A binder to this site on deoxycytidine triphosphate deaminase (dUMP-forming) faces a chemically mixed surface. Hydrophobic side chains on strands and loops lie beside charges, amides and exposed backbone, and the problem is to cover the first without leaving the others short of water or a partner. All structures and binding effects described here are computed, and none has been measured.

Target sequence: MYLNHNQIMQLVRYGHMLNSDNDCINPASLDVRLGQDVMIEVDQGGVVDYQSRQPLNMQKVRMGADGLIVHPGQFFLAHTIEVCNFPDDMGALFRIKSSMGRIGLEHMDAGWIDPGFHGSLTLEFKNMTQHHSIRVRPGDRIGQLVFIRGQAVEEHQSYRSNGNYNGHDTVAQIGYKR

Starting minibinder, 63 residues: SDDDYFGPGDEQLEFLLAAFATSKNPDAIADIAWRYARRFSKNPELKGMSREEIDELFRRLAQ

Co-folded model of the target and the binder:
């Protein structure tokens, strides 16, 4: 069952979503806001081996109030102001807001956040336009979470005894699988 | 430098530090960062830090 406004308010009060703003709670979702830091690719070459889960070489950029200008074709990692601290019986779906998609900002993740996840929402974006740069700013409502409550997983099934998800990539875990 | 702790693949911890710096509940975020570092960091120094050492590191780096 997905959660409604009052259930989302309650999970926030219990500390299952941190740094949220109550004005971001919708009838059946929570808007999430772009955090202040991004990671921009700095390597001009080389092969990244998916099988080894090699991370990209990235430079951290802290955005000022004027944000970041994302040029055509530019890839970057981002995070949300909000931080997940989910109970074992609740996961979530992330969806980029249609207003961001309409200006050509593409989110590349599957968007599923597993029950029991705790961490920052790490997001992968690319400017898909050919002729426009996109400005993003800290605090922009870039997406939303739809919370799904189910039955709690057993502890050994959560992150597969050593914290990995059977090789699946998630919003929070690309490049960080153990 | 303070960035000596974070290398390629530590982006989750760097993003948690950013969230910590502006949070009204920084202790909860530090706890999440500590649990994450123990399980997922490839830096042995971060992976071995106590909960209190993570607090001190994050408090110092967030300035």

The binder presents two helices. On helix 1, F15 lies against target D37, M39, L77, A78, H79 and T122, while Q12 hydrogen-bonds to the backbone of target S120. Helix 2 meets target loop residues L18, V83, N85 and H118. Each variant is compared with the parent sequence, meaning the best design up to that point.

## Variant 1: F15W

F15W, in helix 1, is predicted to be neutral. The indole keeps most of the phenyl ring's neighbours, exchanges target L77 for V38 and S120, and hydrogen-bonds to T122. Binder R39 gains a bond to target S161, but binder E11, E14 and L16 lose some packing. These changes may cancel, and F15 is retained.

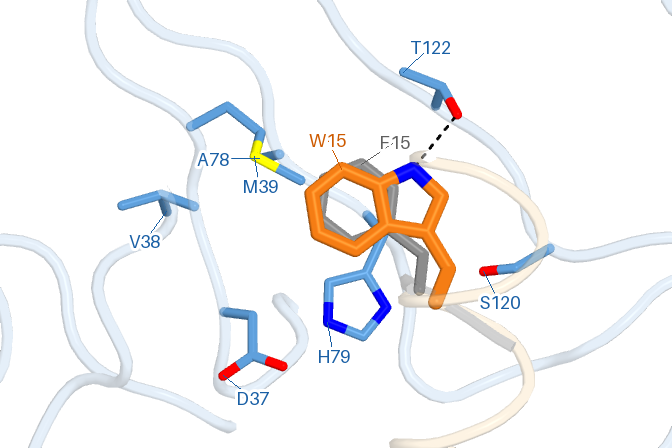
F15W beside target M39, H79 and T122, with the old side chain gray, the new one orange and target residues blue. Dashes in these pictures mark polar contacts in a single prediction; the text counts only contacts that most of the models share.

## Variant 2: I29V

The helix 2 edit I29V leaves predicted affinity about the same. Isoleucine rests against target L18 and V83, whereas the shorter valine only grazes L18 and N19. New helix 1 contacts with target D37 and V38 may compensate. The edit is not kept.

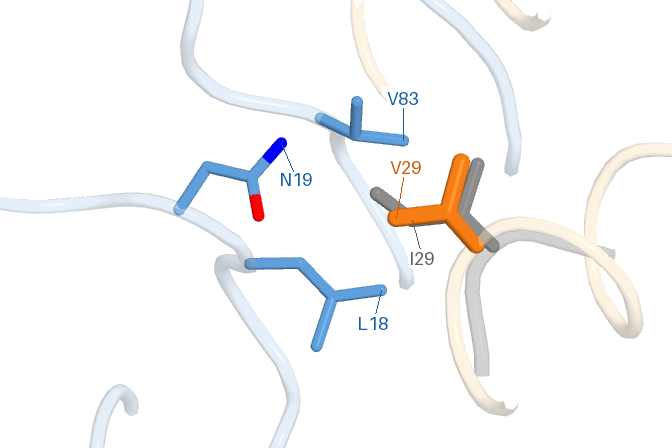
I29V with target L18, N19 and V83.

## Variant 3: F15D

F15D is predicted to impair binding severely. No reliable binding pose emerges, so the explanation is an inference: aspartate removes a broad nonpolar surface and would put a negative charge near target D37. Since tryptophan is tolerated, this position appears to suit a large ring. F15 stays.

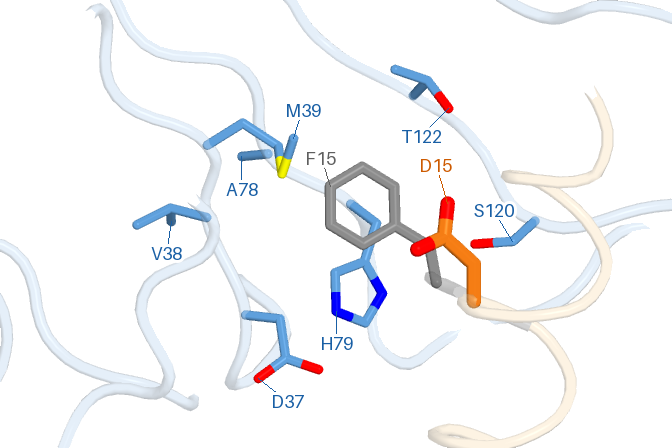
F15D with target D37, M39, H79 and T122.

## Variant 4: Q12R, E14V, A19Q, R39A

Combining Q12R, E14V and A19Q in helix 1 with R39A in helix 2 gives a predicted loss. R12 preserves the bond to the target S120 backbone, and Q19 trades a backbone bond with target N19 for bonds to T80 and E82. V14 still touches target M39 but cannot form the salt bridge to K60, which binder D2 takes up. A39 gives up light contact with target Y159 and N162. No single edit can be blamed, and none is kept.

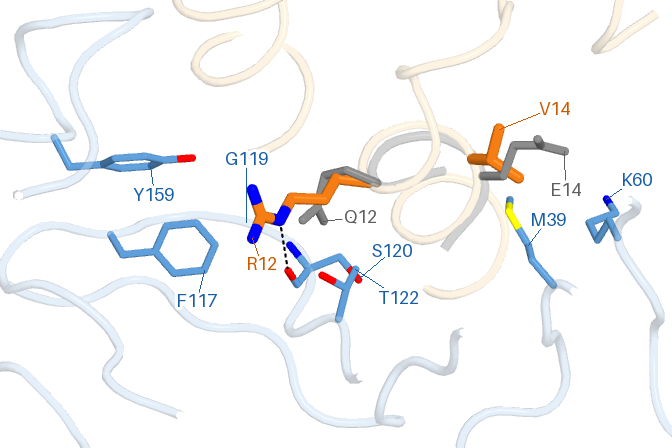
Q12R and E14V with target M39, K60, S120 and T122.

## Variant 5: I32V

I32V, in helix 2, is predicted to improve binding. Valine retains target N85 and H118 and adds V83 and G119, while binder F15 and A18 pick up target V38 and D37, respectively. A smaller side chain with more neighbours suggests that losing a methyl group lets the helices settle closer. This variant becomes the parent sequence.

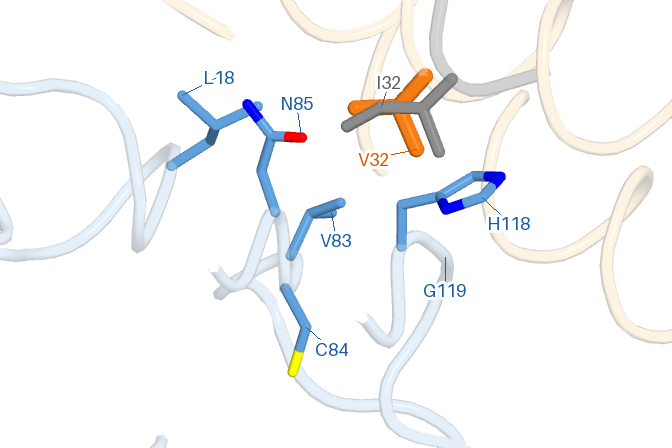
I32V with target V83, N85, H118 and G119.

## Variant 6: A18S, A19Q, T22L, R39Y

With A18S, A19Q and T22L in helix 1 and R39Y in helix 2, predicted affinity is far lower. In the parent sequence, A18 sits against target D37, the A19 backbone bonds to target N19, and T22 and R39 make only glancing contacts. The variant cannot be placed with confidence. Added bulk may crowd the interface, but the cause is unresolved, and the set is discarded.

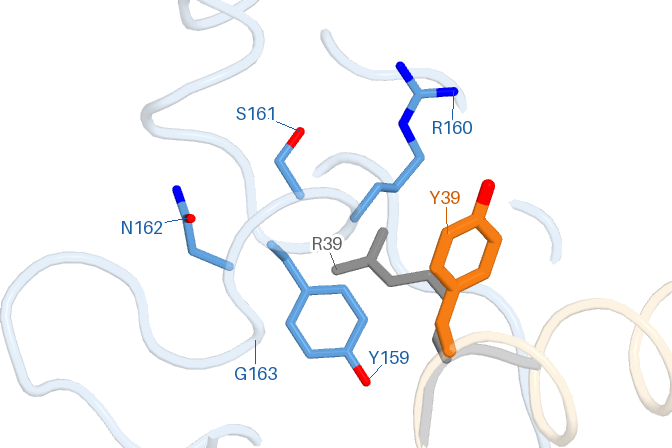
R39Y, laid onto the earlier design's pose, with target Y159, R160 and N162.

## Variant 7: K24P

The loop edit K24P scores level with the parent sequence. Lysine and proline both just brush target N19, so there seems little to lose, and the loop apparently tolerates a stiffer backbone. K24 remains.

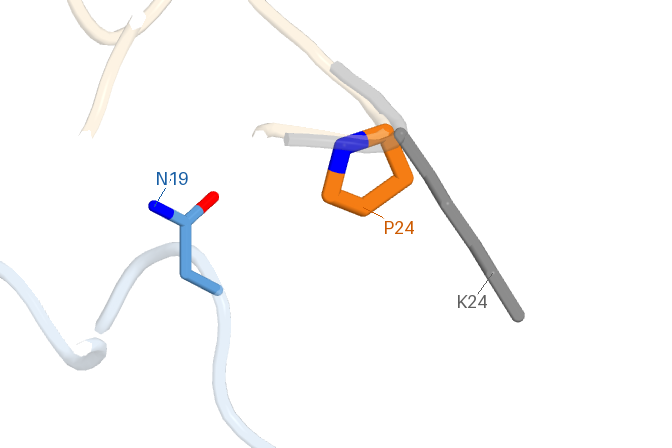
K24P with target N19.

## Variant 8: Q12M, F15L, A19E, R35K

Together, Q12M, F15L and A19E in helix 1 and R35K in helix 2 are predicted to be strongly deleterious. The edits remove the aromatic ring, replace the residues that hydrogen-bond to target S120 and N85, and add a charge at the interface. Any of these could matter, and with no dependable pose the new contacts are unknown. None is carried forward.

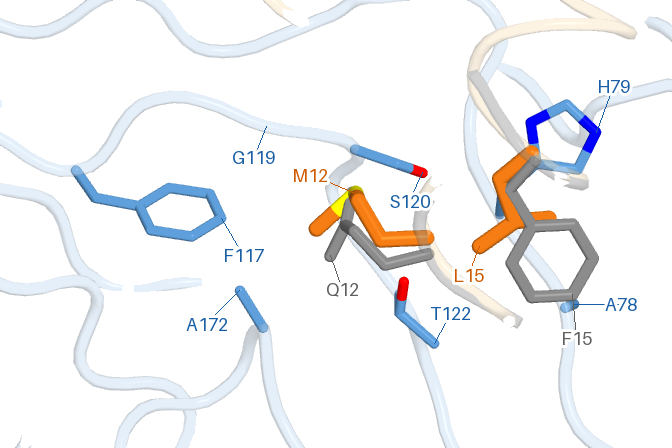
F15L and Q12M, laid onto the earlier design's pose, with target H79, G119, S120 and T122.

## Variant 9: E11D

E11D, in helix 1, makes no appreciable difference to predicted binding. Glutamate lies along target M39 and L77, which aspartate, a methylene shorter, scarcely reaches. That packing appears to contribute little. The parent sequence keeps E11.

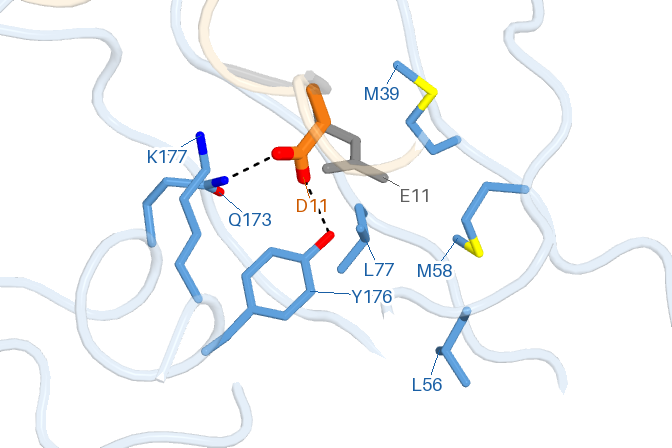
E11D with target M39, L77 and surrounding residues.

## Variant 10: E14F

E14F, in helix 1, brings a predicted gain. Glutamate touches target M39 and forms a salt bridge with K60, whereas phenylalanine spreads across D37, M39 and K60. The backbone of binder F6 also bonds to target K60, although binder Q12 loses contact with target G119.

An exposed salt bridge competes with water, and a ring covering methionine and the hydrocarbon stem of lysine may be worth more. Removing a negative charge near target D37 could also help. Valine at this position appeared only among other edits, so it does not show whether a smaller hydrophobe would serve. E14F joins I32V in the parent sequence.

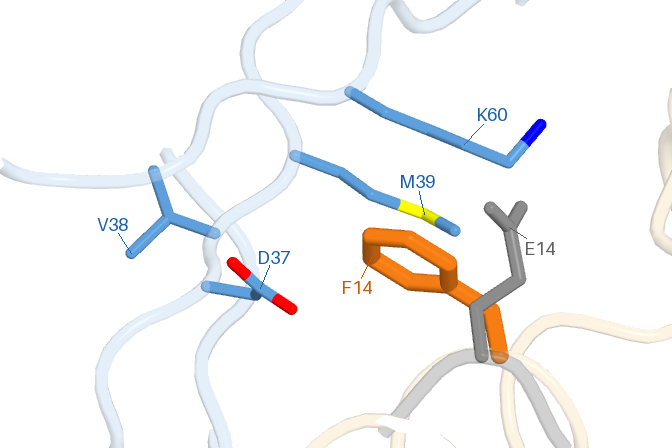
E14F with target D37, V38, M39 and K60.

## Variant 11: S23A

S23A, in the loop between the helices, is predicted to be neutral. Serine's hydrogen bond to target N19 gives way to a faint contact, which suggests that the bond is dispensable. The edit is not adopted.

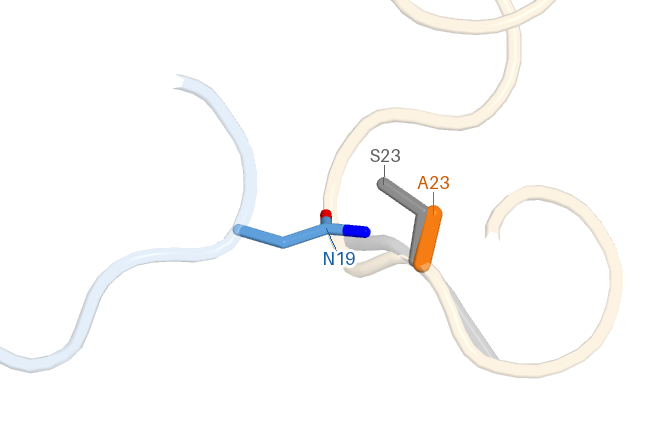
S23A with target N19.

## Variant 12: S23V

At the same position, S23V scores far below the parent sequence. Valine presses against target N19 and the binder shifts. Binder F6 and A19 lose their backbone bonds to target K60 and N19, and binder L16 leaves target V83. Binder F40 reaches target F117 and H118, but binder K42 ends up near the like-charged target R53. Because alanine is tolerated, valine's branched bulk is a likelier cause than the missing hydroxyl. S23 stays.

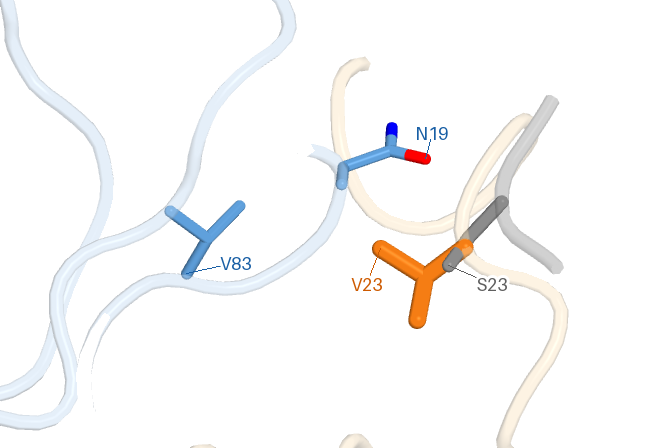
S23V with target N19 and V83.

## Variant 13: D4V

Predicted affinity is essentially unchanged by D4V, in the loop before helix 1. Neither residue makes lasting contact with the target, so the new hydrophobic surface presumably has nothing to cover. D4 is retained.

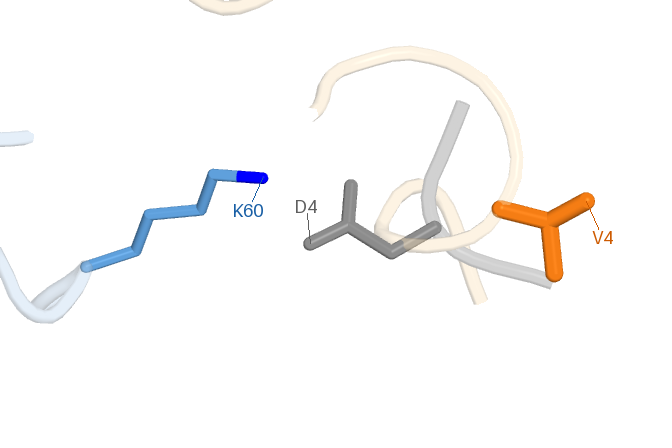
D4V with target K60.

## Variant 14: A21Q, T22V, N25R, Y36W

A21Q and T22V in helix 1, N25R in the loop and Y36W in helix 2 are jointly predicted to be beneficial. Where alanine hardly reaches target Q36, the longer Q21 hydrogen-bonds to both Q36 and R62, as suits an amide that can donate and accept. Binder V22 and W36 touch the target only lightly, R25 has no persistent partner, and Q12 regains target G119. The new bonds are a plausible explanation, but no variant isolates them. All four edits enter the parent sequence.

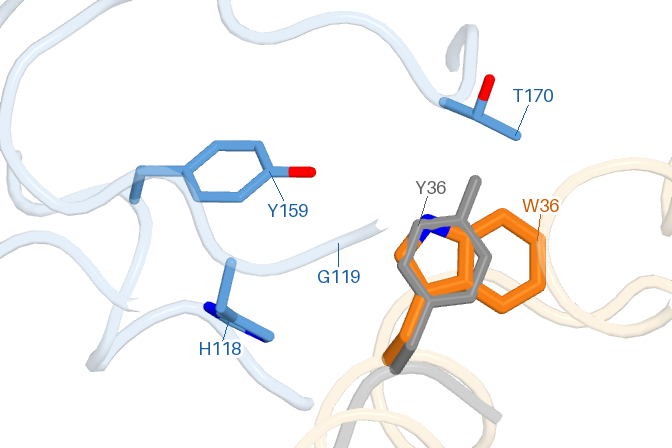
Y36W with target H118, G119 and Y159.

## Variant 15: A18Y

A18Y, in helix 1, is predicted to impair binding. Alanine fits against target D37, with a backbone hydrogen bond to Q36. Tyrosine instead lies against target G35, Q36 and H79, while binder F14 loses target M39 and binder F15 loses target L77 and A78. The large ring seems to make its contacts at the expense of both phenylalanines. A18 is kept.

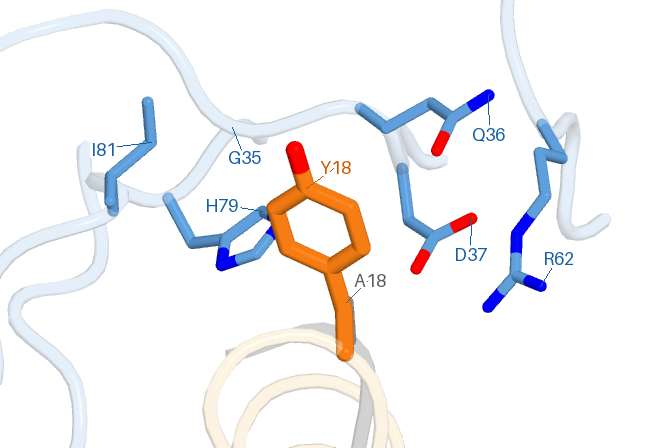
A18Y with target G35, Q36, D37 and H79.

## What the target wants from a binder

The best design is variant 14, which carries E14F, A21Q, T22V, N25R, I32V and Y36W. It scores far above the starting design, and its interface is modelled with confidence.

Final sequence: SDDDYFGPGDEQLFFLLAAFQVSKRPDAIADVAWRWARRFSKNPELKGMSREEIDELFRRLAQ

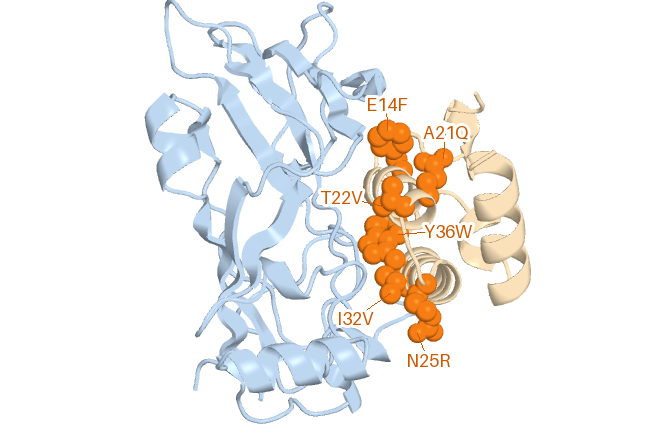
The final complex, with the target pale blue, the binder pale orange and side chains that differ from the start as orange spheres.

The predictions favor aromatic side chains at binder positions 14 and 15, covering the target strands around M39, with phenylalanine and tryptophan about equal at 15. On helix 2 they favor valine over isoleucine at 32, against target V83, N85 and H118. Hydrogen bonds surround this packing: binder Q12 to target S120, binder R35 to target N85, and binder Q21 to target Q36 and R62, although their separate contributions are untested.

Binder positions 4, 11, 24 and 29 tolerate the substitutions tried. The changes to avoid are an acid in place of the ring at 15 and added bulk at 18 or 23. Alanine at 18 and serine or alanine at 23 appear to leave the rest of the modelled interface room to sit against the target.